# Fitting a minibinder to a bacterial polyketide cyclase

The binder covers a surface of a bacterial polyketide cyclase where helices, strands and loops meet, mixing hydrophobic side chains with charged and polar ones. Every structure and binding effect described here comes from a computational model's assessment of the interface, not from measurement.

Target sequence: MPNVRLEENKQTVLAFYQAAINDKDHDAASKLLDHHYVQHNPRIADGLEGFREFVETLKADFPHLRAEVKRIFAEGDHVIAHVHGVRVPGGPETAIVDIFRLEEGRIAEHWDVMQQVPDEARNQNGMF

Starting minibinder, 72 residues: QSEEFDPEKEREAYRLLREYEARDDPNKEYYLRIIDYYLDEYEKGKPELIKPAIRLLERLLNGEGDDFYNFF

In silico complex, binder last:
């Protein structure tokens, strides 16, 4: 059932955000990653070791960082998520789009783009 | 709270903050809102938050702001 796989991939990515970002538990989050995990964010080192370093940096520098998935889509073996990131409560906000490729139910590859939510906007709709 | 208030770390944090406020950083307001949160919570009785404040300030003063901004 193709739609069952798409839903399962979305659930894996949601679990990944909870484990990696909100819980900052690299051991739990790494179980959702493929052994040959590929990172395209130039600020994060490649592979599982790079992922571990990333999570440990979040714990040290941004212990209150939270991610809330606003929209999530799956097509083929890719998942795209629109994410609201907050570094500290009441603090600055970030709009993120993450792209994941999954392979056999594990996250194998990651890309992202992000921008700050600006203090001023030319419309009243917000970014989420 | 298991941590104790540390006046020397407090002085260090505010010295680093003054130094950073004097810098020309295009993302200054972004980072100051984070630092202000840590220092406000520190003053409300969370002494452990002086360390993330110092770490962030040290990274910013070492020129790691752009790298840190894109780090998610």
């Amino acid at each position: 059932m193709p739609n069952v796989r798409l839903e399962e991939n979305k659930q894996t990515v949601l679990a990944f955000y909870q484990a990696a970002i909100n819980d900052k538990d690299h051991d739990a989050a790494s179980k959702l990653l493929d052994h040959h995990y590929v990172q395209h964010n130039p600020r994060i080192a490649d592979g599982l070791e790079g992922f571990r370093e990333f999570v440990e940096t979040l714990k040290a520098d941004f212990p209150h960082l939270r991610a809330e998935v606003k929209r999530i889509f799956a097509e083929g073996d890719h998942v795209i998520a629109h994410v609201h990131g907050v570094r500290v409560p009441g603090g600055p906000e970030t709009a993120i789009v993450d792209i994941f490729r999954l392979e056999e139910g594990r996250i194998a590859e990651h890309w992202d783009v992000m921008q700050q939510v600006p203090d001023e906007a030319r419309n009243q709709n917000g970014m989420f | 709270q298991s941590e104790e208030f540390d006046p020397e770390k407090e002085r260090e944090a505010y010295r680093l903050l003054r130094e950073y406020e004097a810098r020309d950083d295009p993302n200054k307001e972004y980072y100051l809102r984070i630092i202000d949160y840590y220092l406000d919570e520190y003053e409300k009785g969370k002494p452990e938050l002086i360390k993330p404040a110092i770490r962030l300030l040290e990274r910013l003063l070492n020129g790691e702001g752009d790298d840190f901004y894109n780090f998610f």

Each step makes substitutions in the binder and is compared with the running best, initially the starting design.

## The C-terminal segment and neighbouring helices

Step 1. For binding to the target, is Y69L/F71A an upgrade or a downgrade?

Prediction: Neither; a sideways move, so the start stays. In helix 4, binder Leu69 keeps the tyrosine's backbone hydrogen bond to target Arg87 and its packing against target Gln116. In the binder's tail, Ala71 gives up a ring that rests on target Phe54 and Thr57, though new contacts nearby may compensate.

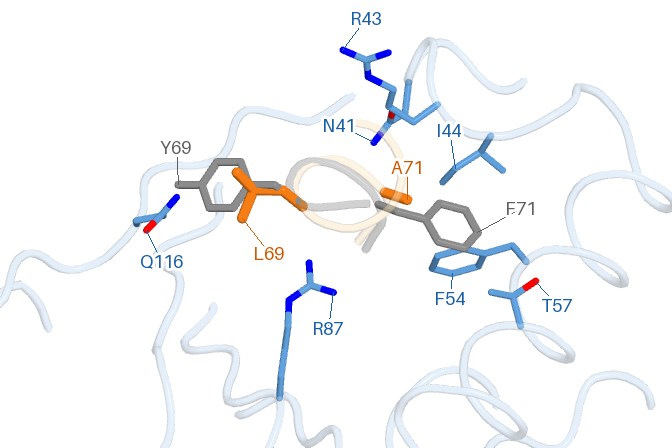
Y69L/F71A near target Phe54, Thr57, Arg87 and Gln116, with old side chains gray, new ones orange and target residues blue. The close-ups each come from a single predicted structure, whose polar contacts are dashed; the text counts only contacts that most of the models share.

Step 2. Is F68M/F71M predicted to bind more strongly?

Prediction: No, it appears comparable and is set aside. Binder Met68 only grazes the target, whereas phenylalanine lies against target Asp61 and Phe62. Binder Met71 keeps its predecessor's partners and adds target Ile44, suggesting that a flexible hydrophobic chain can replace that ring.

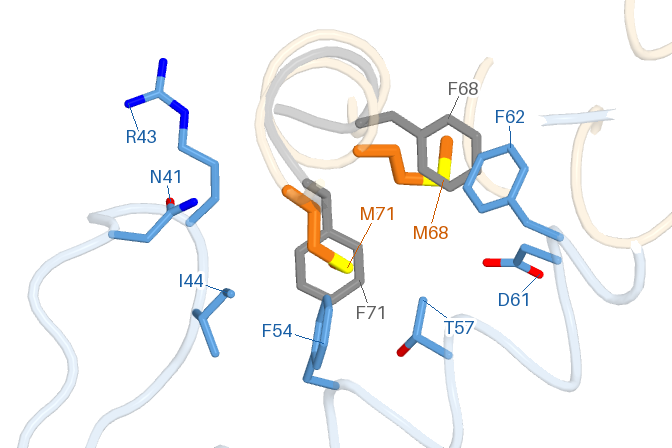
F68M/F71M beside target Ile44, Phe54, Thr57, Asp61 and Phe62.

Step 3. Is Y31W/F71M going to bind the target worse?

Prediction: No, better, and both substitutions carry forward. In helix 2, binder Tyr31 has no steady contact, but the larger tryptophan reaches target Phe62. Binder Met71 holds target Phe54 while losing target Thr57. The added aromatic packing is a plausible cause, although neither substitution is tested alone.

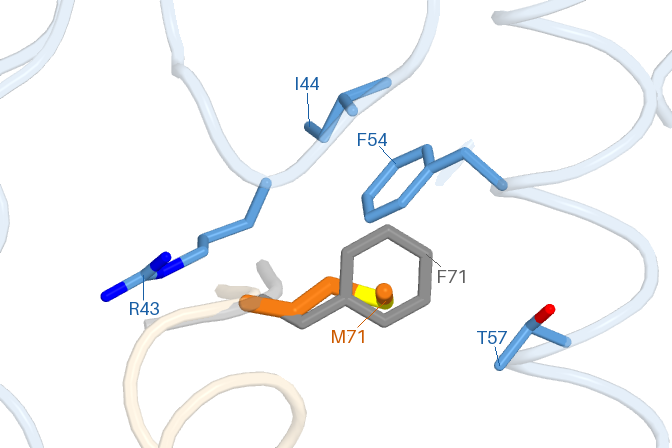
F71M among target Arg43, Ile44, Phe54 and Thr57.

Step 4. Does I34N/R55H make this a better binder?

Prediction: No, it is much the same, and the running best stays. Binder Asn34 retains target Val88 and Pro92 but loses target Arg87. In helix 3, binder His55 replaces a salt bridge to target Asp61 with a hydrogen bond. New hydrogen bonds elsewhere may offset these losses.

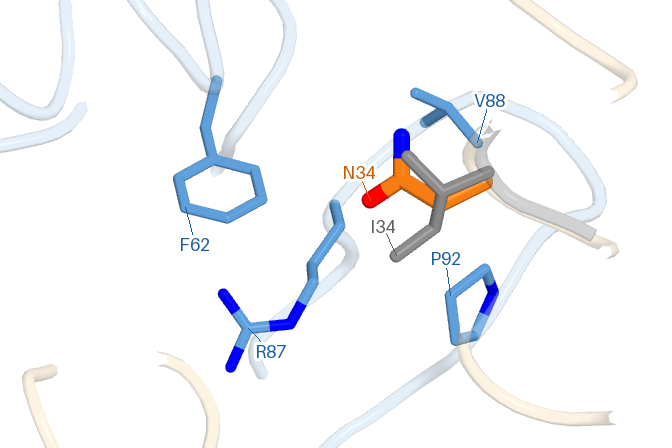
I34N beside target Phe62, Arg87, Val88 and Pro92.

Step 5. Is the F68M variant a stronger binder?

Prediction: No, it binds about as well and is not kept. Binder Met68 loses the ring's contacts with target Thr57 and Asp61. It still meets target Phe62 and keeps a backbone hydrogen bond to target Arg87, which may be enough here.

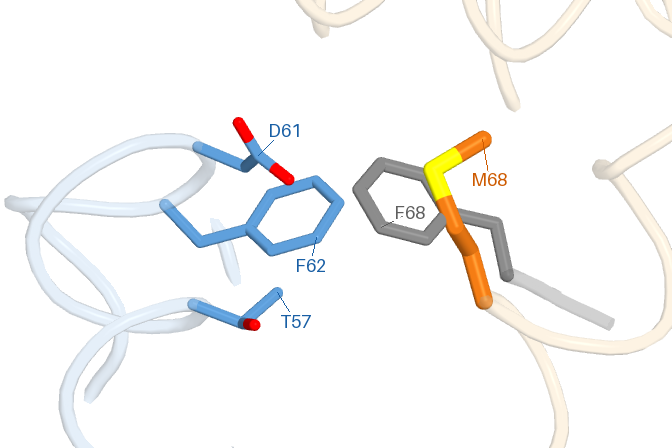
F68M beside target Thr57, Asp61 and Phe62.

## The target's loops and strands

Step 6. Is Y38R/N70E an upgrade or a downgrade for binding?

Prediction: A large downgrade, and it is dropped. Beforehand, binder Tyr38 hydrogen-bonds to the backbone of target Asp61 and rests on target Pro63 and Val88, while binder Asn70 meets target Arg43. The variant cannot be placed reliably on the target, so its contacts offer no explanation.

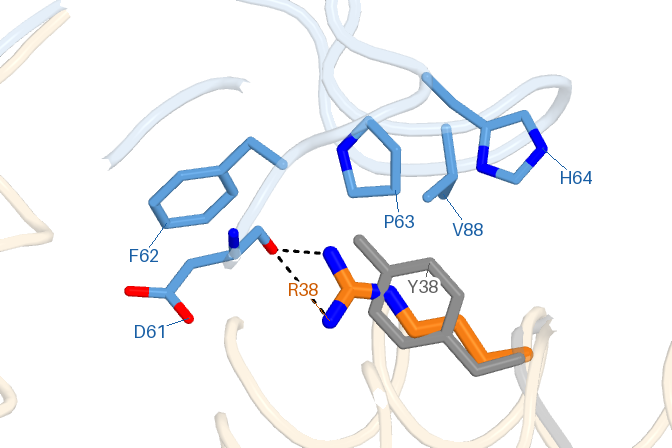
Y38R with target Asp61, Pro63, His64 and Val88.

Step 7. Is I34V/F72M predicted to bind more strongly?

Prediction: No, it appears comparable, leaving the running best in place. The shorter binder Val34 loses target Val88. Binder Met72 loses target Phe54 but still sits among target Ile21, Leu65, Ala67 and Ile96, a hydrophobic patch that apparently does not require a ring.

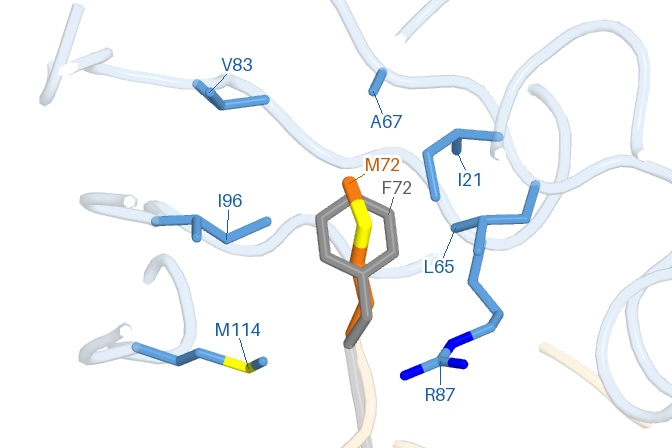
F72M among target Ile21, Leu65, Ala67 and Ile96.

Step 8. Is R59K/Y69L going to bind the target worse?

Prediction: No, far better, and it becomes the running best. Binder Lys59 preserves the salt bridge to target Asp61, while binder Leu69 only brushes target Gln116, where tyrosine makes fuller contact. Elsewhere, binder Tyr37 gains a hydrogen bond to target His64, and binder Phe72 trades target Ile21 for target Val86 and Arg87. The benefit may therefore come from how the wider interface settles.

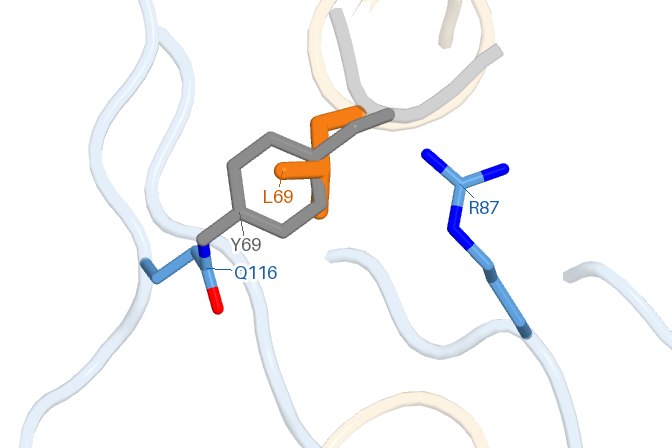
Y69L beside target Arg87 and Gln116.

Step 9. Does I34A/Y37W make this a better binder?

Prediction: No, a worse one, and it is discarded. Binder Ala34 no longer reaches target Arg87. Binder Trp37 covers the same loop residues as tyrosine but lacks its hydrogen bond to target His64, and binder Tyr38 loses its bond to target Asp61. A larger ring seems not to repay these losses.

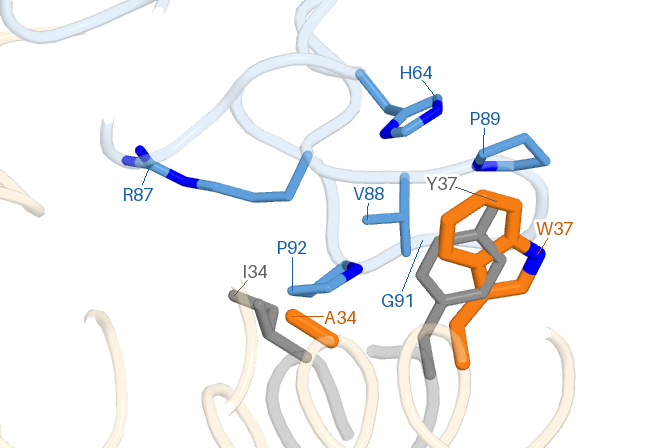
I34A/Y37W near target His64, Arg87, Val88, Pro89 and Pro92.

Step 10. Is the L69I variant a stronger binder?

Prediction: No, it is weaker, so leucine stays. Binder Ile69 sits more firmly against target Gln116, yet binder Tyr37 loses its hydrogen bond to target His64 and binder Phe72 leaves target Val86. Isoleucine branches next to the backbone and suits helices less well, which may shift the binder's seating.

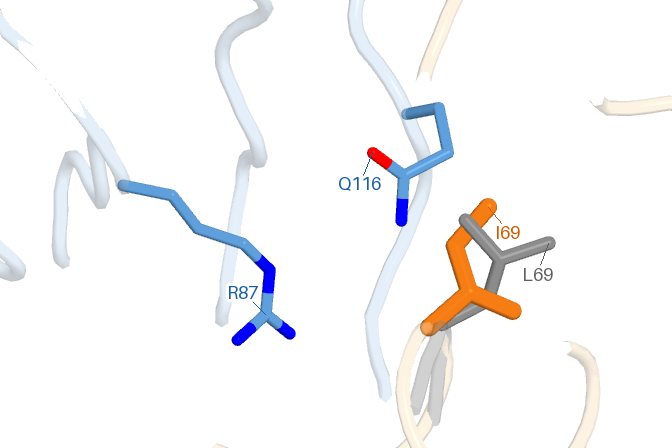
L69I beside target Arg87 and Gln116.

Step 11. On the present running best, is F68M an upgrade or a downgrade?

Prediction: An upgrade, and it carries forward. Binder Met68 keeps the contact with target Phe62 and the backbone bond to target Arg87, while binder Lys59 adds packing against target Asp61. The same substitution is neutral in step 5, so its value appears to depend on the R59K/Y69L background.

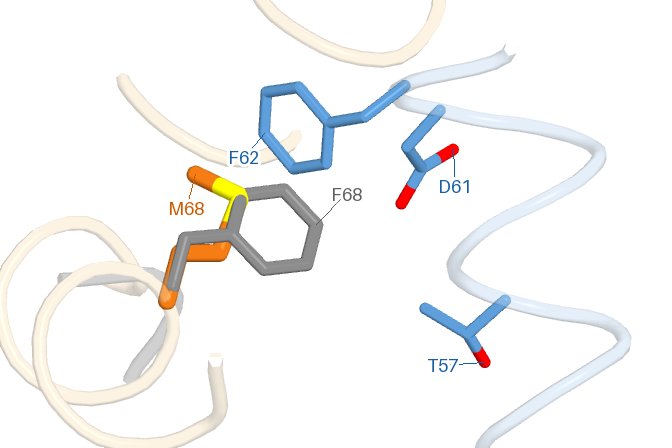
F68M with target Thr57, Asp61 and Phe62.

Step 12. Is L69F/F72I predicted to bind more strongly?

Prediction: No, it appears to bind far more weakly and is dropped. Binder Phe69 keeps target Gln116 and gains a backbone bond to target Arg87. Binder Ile72 retains target Leu65 but exchanges target Phe54 and Arg87 for target Ile96 and Met114, losing its own backbone bond. The short, branched chain may fit poorly, though either substitution could be responsible.

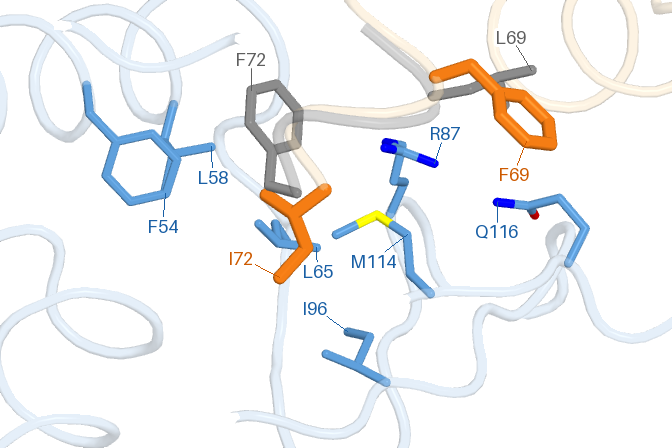
L69F/F72I among target Phe54, Leu65, Arg87, Ile96, Met114 and Gln116.

## Around target Asp61, Phe62 and Arg87

Step 13. Is R23M/L56V going to bind the target worse?

Prediction: No, far better, and both substitutions are kept. Binder Val56, in helix 3, touches target Asp61 as well as leucine's partner, target Phe62, and binder Trp31 gains target Arg87. Binder position 23 lies in a loop with no steady target contact before or after. A smaller residue at 56 may permit a closer fit, but the contacts hardly explain so large a gain.

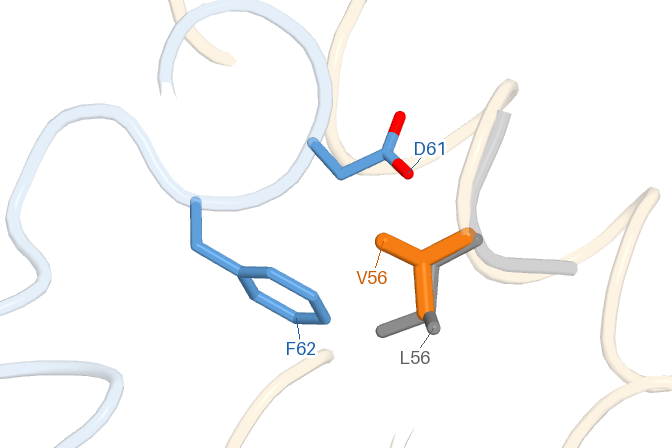
L56V beside target Asp61 and Phe62.

Step 14. Does I34F/Y37F make this a better binder?

Prediction: No, a much worse one, and it is set aside. Binder Phe37 keeps the ring contacts but has no hydroxyl to bond with target His64. Binder Phe34 gains target Phe62 and loses target Pro92, while binder Tyr30 parts from target Gln116. Extra bulk and lost hydrogen bonds may both contribute.

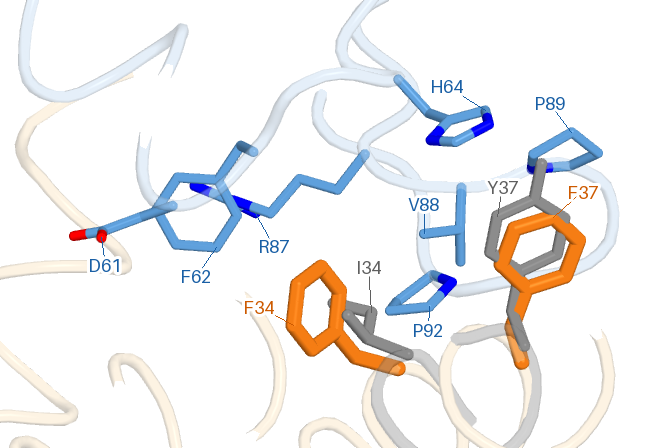
I34F/Y37F near target Phe62, His64, Arg87, Val88 and Pro92.

Step 15. Is the Y38L variant a stronger binder?

Prediction: No, it is weaker, so tyrosine stays. Binder Leu38 loses the hydrogen bond to the backbone of target Asp61, leaves target Pro63 and only skims target Val88. This lone substitution suggests that the site rewards a broad ring with a polar tip.

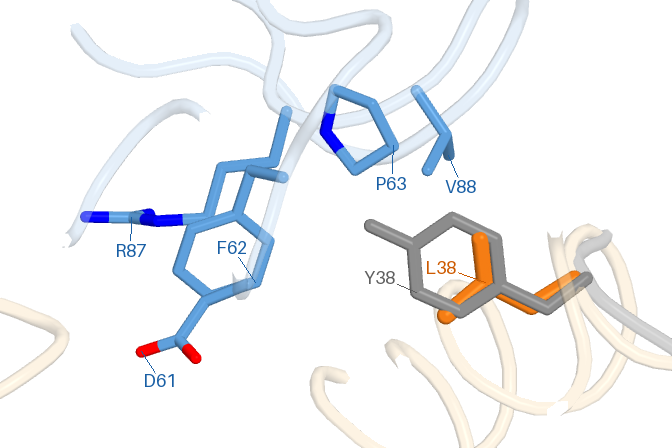
Y38L beside target Asp61, Pro63 and Val88.

Step 16. For binding to the target, is Y30M/F72W an upgrade or a downgrade?

Prediction: Neither; a sideways move that is not kept. Binder Met30 retains target Pro92 but forfeits tyrosine's hydrogen bonds to target Arg87 and Gln116. Binder Trp72 stays on the hydrophobic patch, adding a hydrogen bond to target Asp98 and a backbone bond to target Asn41. Gains and losses may cancel.

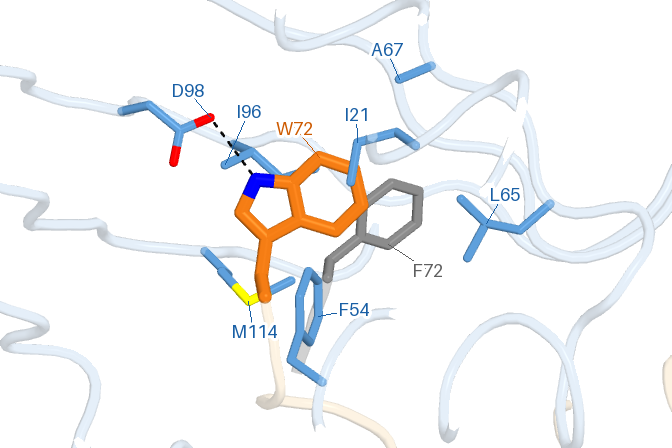
F72W among target Ile21, Leu65, Ile96, Asp98 and Met114.

## The whole interface

The overall best comes from step 13. It carries R23M/Y31W/L56V/R59K/F68M/Y69L/F71M and is predicted to bind far better than the start, with a confidently modelled interface.

Final sequence: QSEEFDPEKEREAYRLLREYEAMDDPNKEYWLRIIDYYLDEYEKGKPELIKPAIRVLEKLLNGEGDDMLNMF

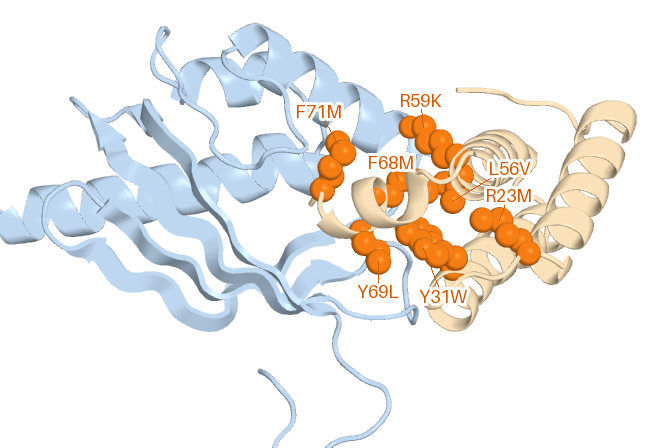
The final complex, with the target pale blue, the binder pale orange and side chains that differ from the start as orange spheres.

On binder helix 2, the predictions favor tyrosines at 37 and 38, which cover the target's loops and hydrogen-bond to target His64 and Asp61. The evidence is direct at 38 and circumstantial at 37. Beside them, the favored design has binder Tyr30, Trp31 and Ile34 around target Arg87. On helix 3, it pairs a small hydrophobic residue at 56 with positive charges at 55 and 59 facing target Asp61, although the charge at 55 seems dispensable.

Toward the binder's C-terminus, the predictions favor leucine at 69 and, with Lys59 and Leu69 present, methionine at 68. Methionine serves at 71, and a sizeable hydrophobic side chain at 72 suits target Leu65 and Ile96. They disfavor Y38L and L69I individually, and Y38R/N70E, I34A/Y37W, I34F/Y37F and L69F/F72I as pairs.